# Nanobody variants against an Enterococcus cold-shock protein

The target was a cold-shock protein from Enterococcus, a member of a family of small proteins that bind single-stranded nucleic acids. The modelled site lay mostly in its loops, where a hydrophobic stretch ran between acidic residues.

Target sequence: MEGTVKSFNEKGGYGFLVNDHKQDMFVYQEDIVLPLDKVLLVGQRVSYEVVTNQKGQQKAIHVKVIN

Starting nanobody (VHH): EVQLLESGGGEVQPGGSLRLSCAASGFTISDYQLSWYRQAPGKQREWVSTINRKGDTAYAESVKGRFTISRDNAKNTLYLQMSSLRAEDTAVYYCAARESRRIGGGTRQRRGKVYWGQGTLVTVKP

Computed backbone of the complex, before any changes:
């Protein structure tokens, strides 16, 4: 899937993506792969996969910046 | 004490291959995000590749398709397999690590300090 970074809280280590269907998607820093000195920036395009836990809560995993 | 020690650098002809190793001590690499960086003479250090705690990888565009980052958690070692080497790949290569774990019972993660190795020289002869 592809989406755009909506927000990222560097101190808290989490953020939100928005997909092309305008759905928000939660992302943890541990599920992102970037240079160690970088964080996701608002407006960046990313690729990701979605996982759902037993409570129906979703998050993005395998998150990478696409150029 | 956290230590990262690179090895495997050397001289190689264009088109050649090398495998770099980064032996970690003082911590368990499975809890860390790990990267390779490189610095050519007179240039700023540049990012090469990252592998995160879950095994996801990313690469700088200049090395994509030629370099492969991997790790062996049992040997506590990070690797960089380099192929199709070019003169512009000549640099001192550094491994780096940052702890990536969840804090307490919440959903937050704490960003840790970045640890650096001392580097290993790769020279691609013209």
């Amino acid at each position: 899937m592809e989406g755009t970074v909506k927000s990222f809280n560097e101190k808290g280590g989490y953020g939100f993506l928005v997909n092309d269907h305008k759905q928000d998607m939660f992302v943890y820093q541990e599920d992102i792969v970037l240079p160690l000195d970088k964080v996701l920036l608002v407006g960046q395009r990313v690729s990701y996969e979605v996982v759902t836990n037993q409570k129906g809560q979703q998050k993005a995993i395998h998150v990478k910046v696409i150029n | 004490e956290v230590q990262l020690l690179e090895s495997g650098g050397g001289e190689v002809q264009p088109g050649g291959s090398l495998r770099l190793s980064c032996a970690a001590s003082g911590f368990t690499i499975s809890d860390y995000q790990l990267s390779w960086y490189r610095q050519a003479p007179g240039k700023q250090r540049e990012w090469v590749s990252t592998i995160n705690r879950k095994g996801d990888t990313a690469y700088a565009e200049s090395v994509k398709g030629r370099f492969t980052i991997s790790r062996d958690n049992a040997k506590n070692t990070l690797y960089l397999q380099m192929s199709s080497l070019r003169a512009e790949d000549t640099a001192v290569y550094y491994c780096a690590a940052r702890e990536s774990r969840r804090i307490g019972g919440g959903t937050r993660q704490r960003r840790g300090k970045v640890y650096w190795g001392q580097g290993t020289l790769v020279t691609v002869k013209p």

Nothing was measured in a laboratory: all structures and outcomes were computed. Residues are numbered sequentially along each chain, without an antibody numbering scheme. Each mutant was made from, and compared with, the best design up to that point, called the parent.

## CDR2 and CDR3 along the target's loops

N52E, in the binder's CDR2, ranked far worse than the starting design. The asparagine had rested against target V33, whereas the glutamate mutant could not be placed on the target with confidence. Position 52 lay near target E30 and D31, so a longer, negatively charged side chain may have been both crowded and repelled.

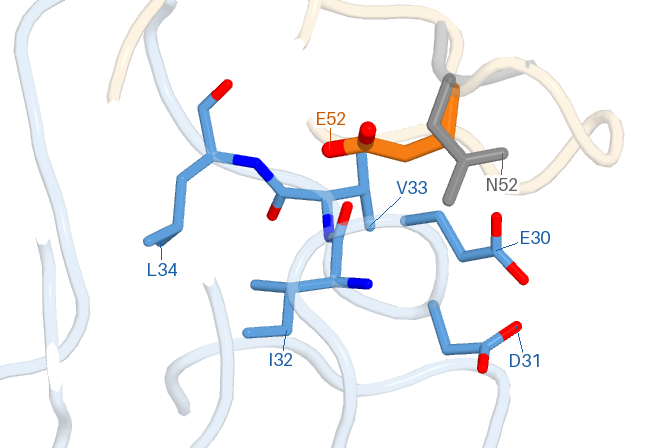
N52E is laid onto the parent's pose beside target residues E30 to L34, with the old side chain in gray, the new one in orange and the target's residues in blue. Only one of the repeated predictions is pictured each time, with dashes for its possible hydrogen bonds; the text follows the consensus of the predictions, so the two can differ.

S100Y, in CDR3, was predicted to be tolerated, with no clear gain, and was not retained. The serine had only grazed target E30, while the tyrosine lay against target Q29. Binder R102 left target Y28 but also escaped the like charge of target K59, and binder Q109 lost a backbone hydrogen bond with target G12. These gains and losses may have cancelled in this parent.

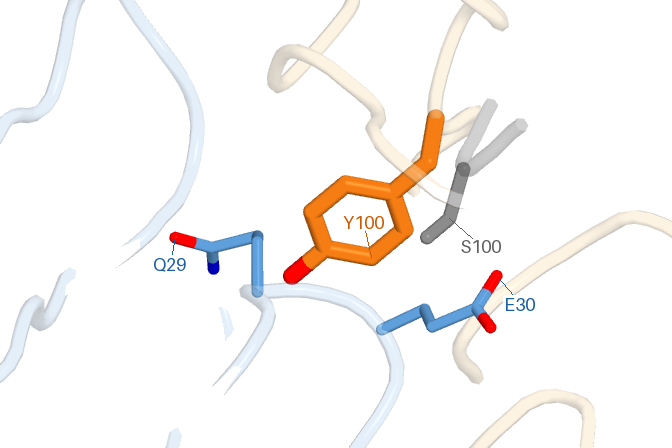
S100Y is shown with target Q29 and E30.

The CDR3 substitution T107G ranked level with the parent, which stayed unchanged. Threonine had touched target Y28, and glycine made no lasting contact. Binder Q109 also lost its contacts with target G12 and E30, suggesting that this part of the loop could give up some interactions at little cost.

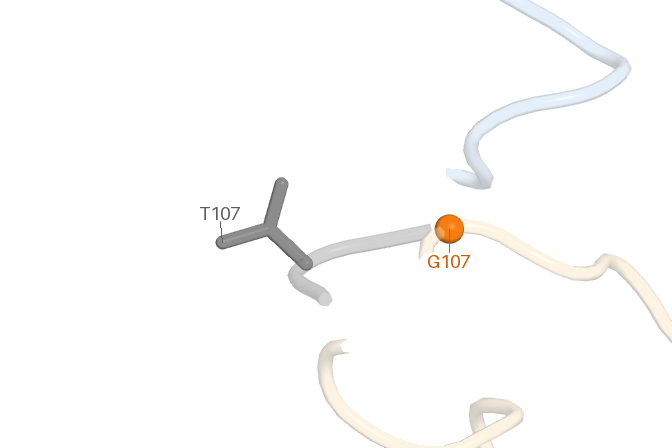
T107G is shown with the parent laid onto the mutant's pose and no target residue near enough to draw.

## Around the target's hydrophobic stretch

In CDR1, S35Q was predicted to be severely damaging. The small serine had sat against target L36, and with glutamine no reliable complex emerged. A likely explanation was lack of room, since binder Y37, R98 and V114 also gathered around that leucine.

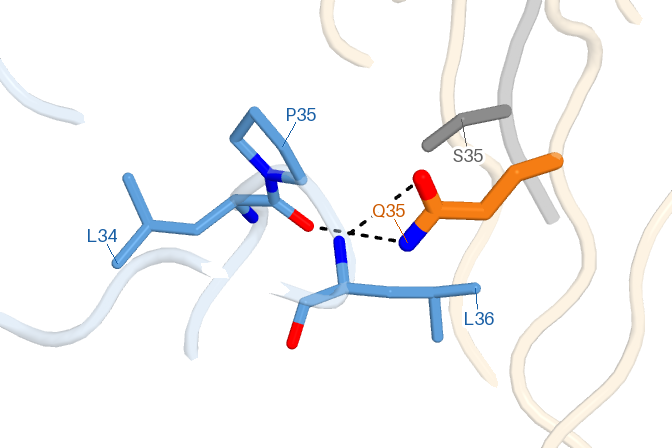
S35Q is shown beside target L34, P35 and L36.

A mutant combining N52S in CDR2 with A97D at the base of CDR3 greatly underperformed in silico. In the parent, binder N52 had met target V33 and binder A97 had just brushed target L36; the mutant had no dependable pose. Serine may have been too short to stand in for asparagine, or aspartate may have put a charge in hydrophobic surroundings. Neither substitution was tested alone, so the cause remained open.

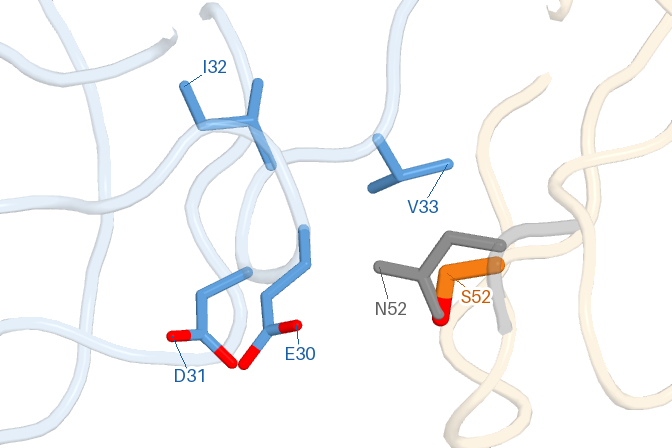
N52S is laid onto the parent's pose near target E30, D31, I32 and V33.

V114I, near the end of CDR3, was predicted to boost binding, and this mutant became the parent. Valine had contacted only target L36, while isoleucine reached target D37 as well. The extra methylene group plausibly filled space beside the leucine. Elsewhere, binder Q109 let go of target E30, and binder R102 moved away from the positive charge of target K59.

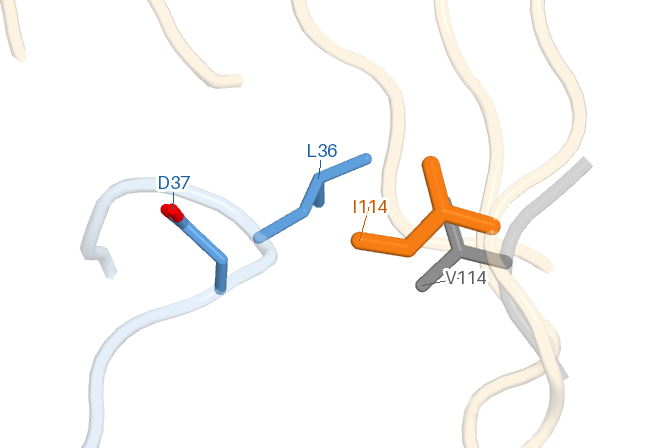
V114I is shown with target L36 and D37.

On this new parent, S35L in CDR1 ranked far worse. Pairing a leucine with target L36 might look attractive, but the serine's contact gave way to a complex too uncertain to interpret. Hydrophobic side chains help only where they fit, and this one was probably too large.

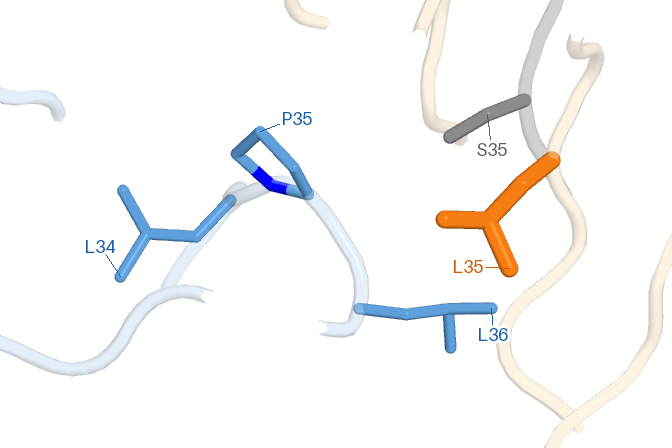
S35L appears next to target L34, P35 and L36.

Predicted affinity was also much lower for S35M. Methionine is unbranched and can bend into spaces that exclude leucine, yet replacing the serine beside target L36 again left no trustworthy pose. Flexibility apparently could not make up for the added volume.

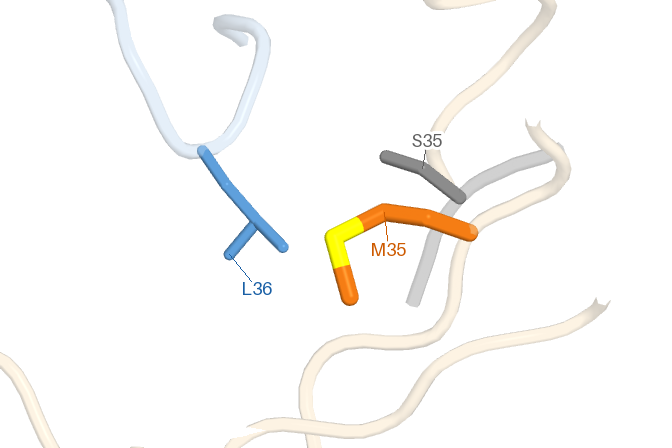
S35M is shown with target L36.

T50L, in CDR2, was predicted to diminish binding sharply. Threonine had done double duty, nestling against target V33 and L34 while hydrogen bonding to the backbone of L34. The mutant's placement was unreliable, but leucine is bulkier and lacks a hydroxyl, so it may have spoiled both the fit and the bond.

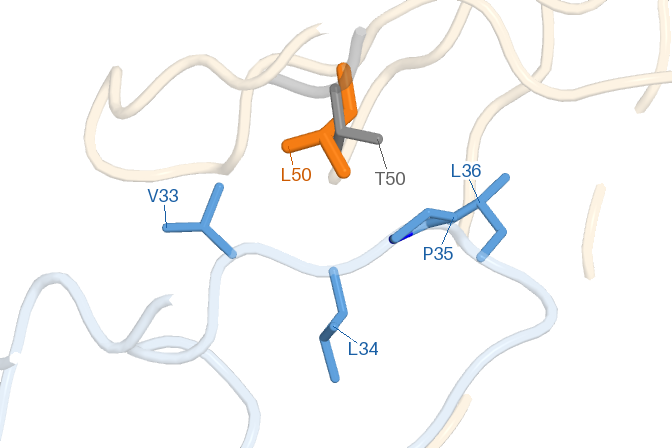
T50L is shown along target V33, L34, P35 and L36.

Back in CDR1, S35T underperformed by a wide margin in silico. Threonine keeps serine's hydroxyl and adds just a methyl group, but even this mutant could not be positioned with confidence. Together with the glutamine, leucine and methionine results, this suggested a very tight size limit beside target L36, regardless of polarity.

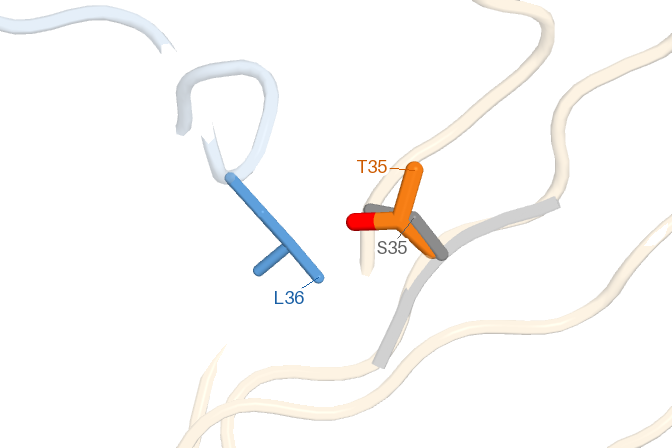
S35T appears beside target L36.

The CDR3 substitution I114W ranked worse than the parent, so isoleucine stayed. Tryptophan touched the same target residues, L36 and D37, and the contacts alone did not explain the decline. Across valine, isoleucine and tryptophan, the position seemed to reward a modest increase in aliphatic bulk over a broad, rigid ring.

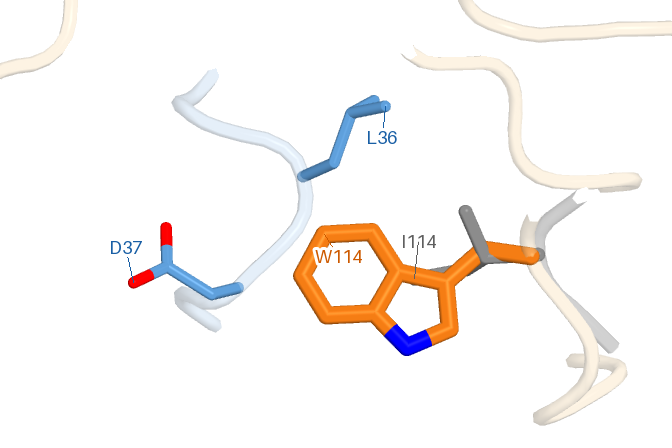
I114W is shown with target L36 and D37.

## CDR2 and the polar rim

A58K, in CDR2, was predicted to be highly damaging. Alanine had lain against target V33; lysine kept that contact and added a hydrogen bond to the backbone of target V65. Nothing in those contacts accounted for the loss, although a long, positive side chain near target K64 may have been costly. An added hydrogen bond was evidently no guarantee of a better design.

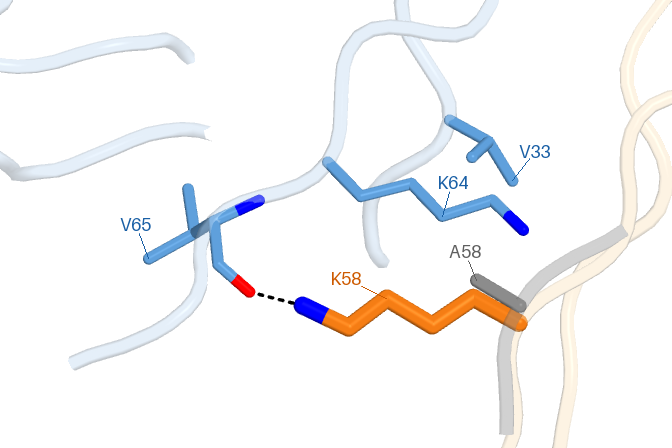
A58K is shown among target V33, K64 and V65.

Nearby in CDR2, D56N left the ranking essentially unchanged and was not carried forward. Aspartate had contacted target V33 and H62 and formed a hydrogen bond with the histidine. Asparagine simply leaned on H62, which suggested that neither the negative charge nor that bond was essential.

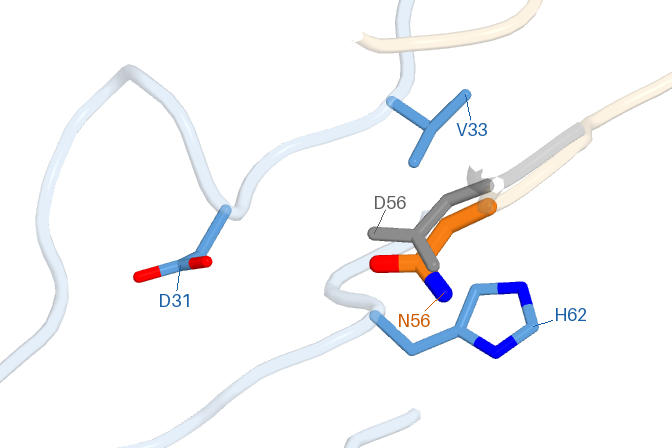
D56N is shown with target D31, V33 and H62.

R53K, also in CDR2, was predicted to be tolerated without advantage, so the parent kept its arginine. Lysine preserved the salt bridge to target E30 and settled against that residue. Binder N52 lost a hydrogen bond to the backbone of target I32, binder Q109 regained contact with target E30, and binder R102 again approached target K59. Either positive side chain appeared adequate at this acidic edge.

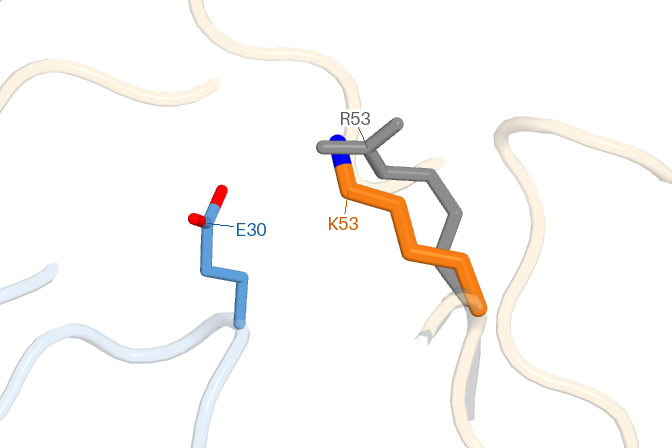
R53K appears next to target E30.

## The CDRs facing target Q29 to D37

Q33V in CDR1, together with R101L in CDR3, outperformed the parent in silico, and both substitutions were carried forward. In the parent, binder Q33 had only skimmed target Q29, I32 and L36. The valine pressed against target L36, a natural partner for a small hydrophobic side chain, while neither residue at position 101 held a steady target contact. Framework residue Y37 of the binder also engaged target D37 more fully, and binder I103 met target G12. The new packing offered a plausible explanation, but this mutant could not separate it from an indirect effect of L101 on CDR3.

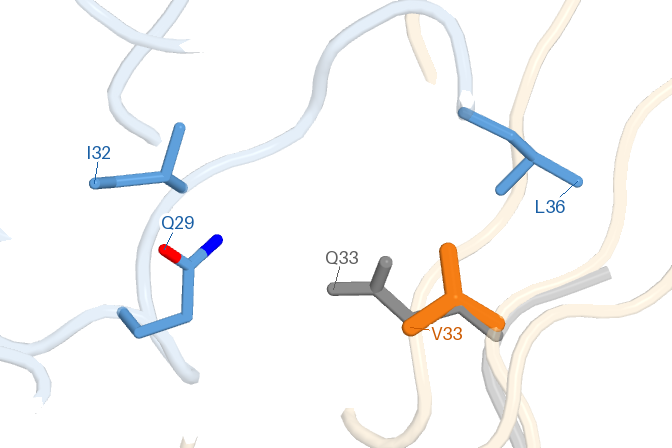
Q33V is shown with target Q29, I32 and L36.

Combining the CDR1 reversion V33Q with D56N in CDR2 lowered predicted affinity, and the parent was kept. Glutamine made only glancing contact with target I32 and L36, whereas asparagine reproduced the aspartate's contacts with target V33 and H62, hydrogen bond included. Binder Y37 lost its added contacts with target D37 and binder R108 left target Y28, although binder R53 gained a salt bridge to target E30. Because D56N alone had been neutral in an earlier parent, losing the valine was the likelier cause, though it was not isolated here.

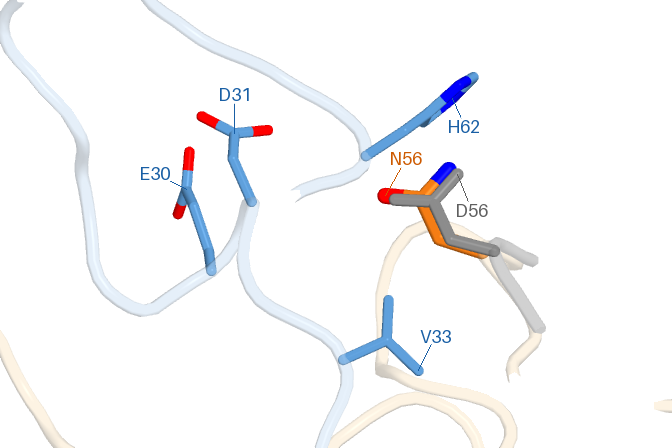
D56N is shown near target E30, D31, V33 and H62.

The CDR3 substitution S100Y, now made in a parent carrying V33, L101 and I114, was predicted to be advantageous and was retained. Serine had lacked a stable partner, and tyrosine again lay against target Q29. This time binder R102 gained hydrogen bonds to the backbone of target G12 and G13, plus a salt bridge with target E30. In exchange, binder I103 left target G12 and binder Y37 gave up its added contacts with target D37. Since the same substitution had been neutral in the starting design, its value probably depended on how the surrounding loop could settle.

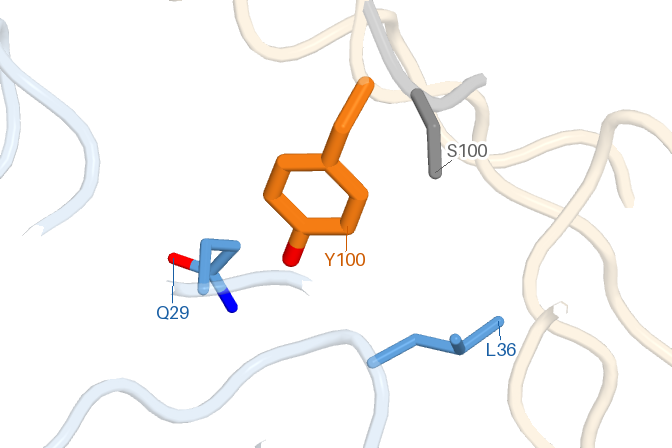
S100Y is shown with target Q29 and L36.

In CDR2, N52P ranked far worse than this parent. The asparagine had been hydrogen bonding to the backbone of target E30 and I32, and the proline mutant yielded no credible pose. Proline cannot donate hydrogen bonds and also constrains the backbone, so it may have removed an anchor and distorted the loop.

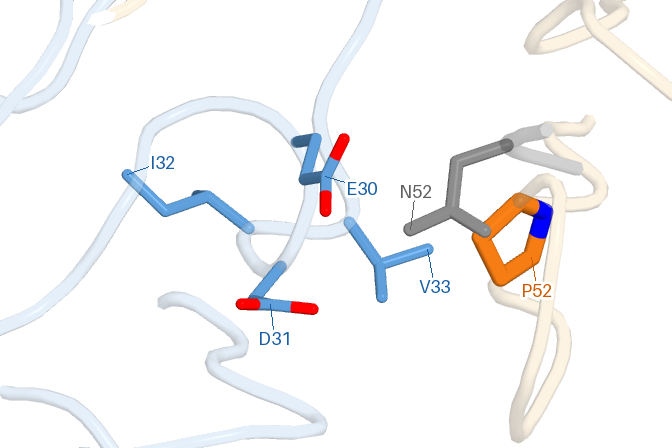
N52P is shown beside target E30, D31, I32 and V33.

## The whole interface

The best design overall carried Q33V, S100Y, R101L and V114I. It ranked far better than the starting nanobody, and its interface was predicted with confidence.

Final nanobody: EVQLLESGGGEVQPGGSLRLSCAASGFTISDYVLSWYRQAPGKQREWVSTINRKGDTAYAESVKGRFTISRDNAKNTLYLQMSSLRAEDTAVYYCAAREYLRIGGGTRQRRGKIYWGQGTLVTVKP

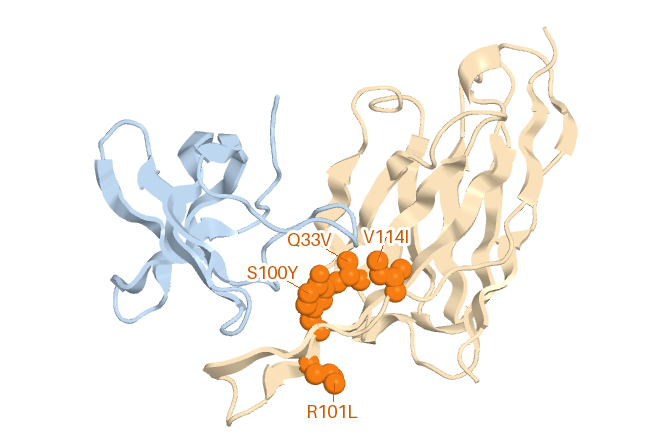
The final complex is shown with the target in pale blue, the binder in pale orange and the side chains that differ from the start as orange spheres.

The predictions favored a binder that closely enclosed the target's hydrophobic stretch from V33 to L36. Around target L36, this meant a small serine at binder position 35, isoleucine at 114 and probably valine at 33. Binder T50 supplied both packing and a hydrogen bond, and a small alanine suited position 58. Binder Y37, W47 and R98 also lined this stretch in the models, but were never varied.

On the polar side, the predictions favored asparagine at binder position 52, where it could bond to the target's backbone. Tyrosine at 100, against target Q29, helped in the later parent, where binder R102 also paired with target E30. There was more freedom at the rim, with lysine tolerated at binder position 53, asparagine at 56 and glycine at 107.

The substitutions to avoid, by these predictions, were anything larger than serine at binder position 35, leucine at 50, glutamate or proline at 52, lysine at 58, tryptophan at 114, and N52S combined with A97D. Added hydrophobic surface appeared useful only where there was room for it and the close-fitting polar residues stayed in place.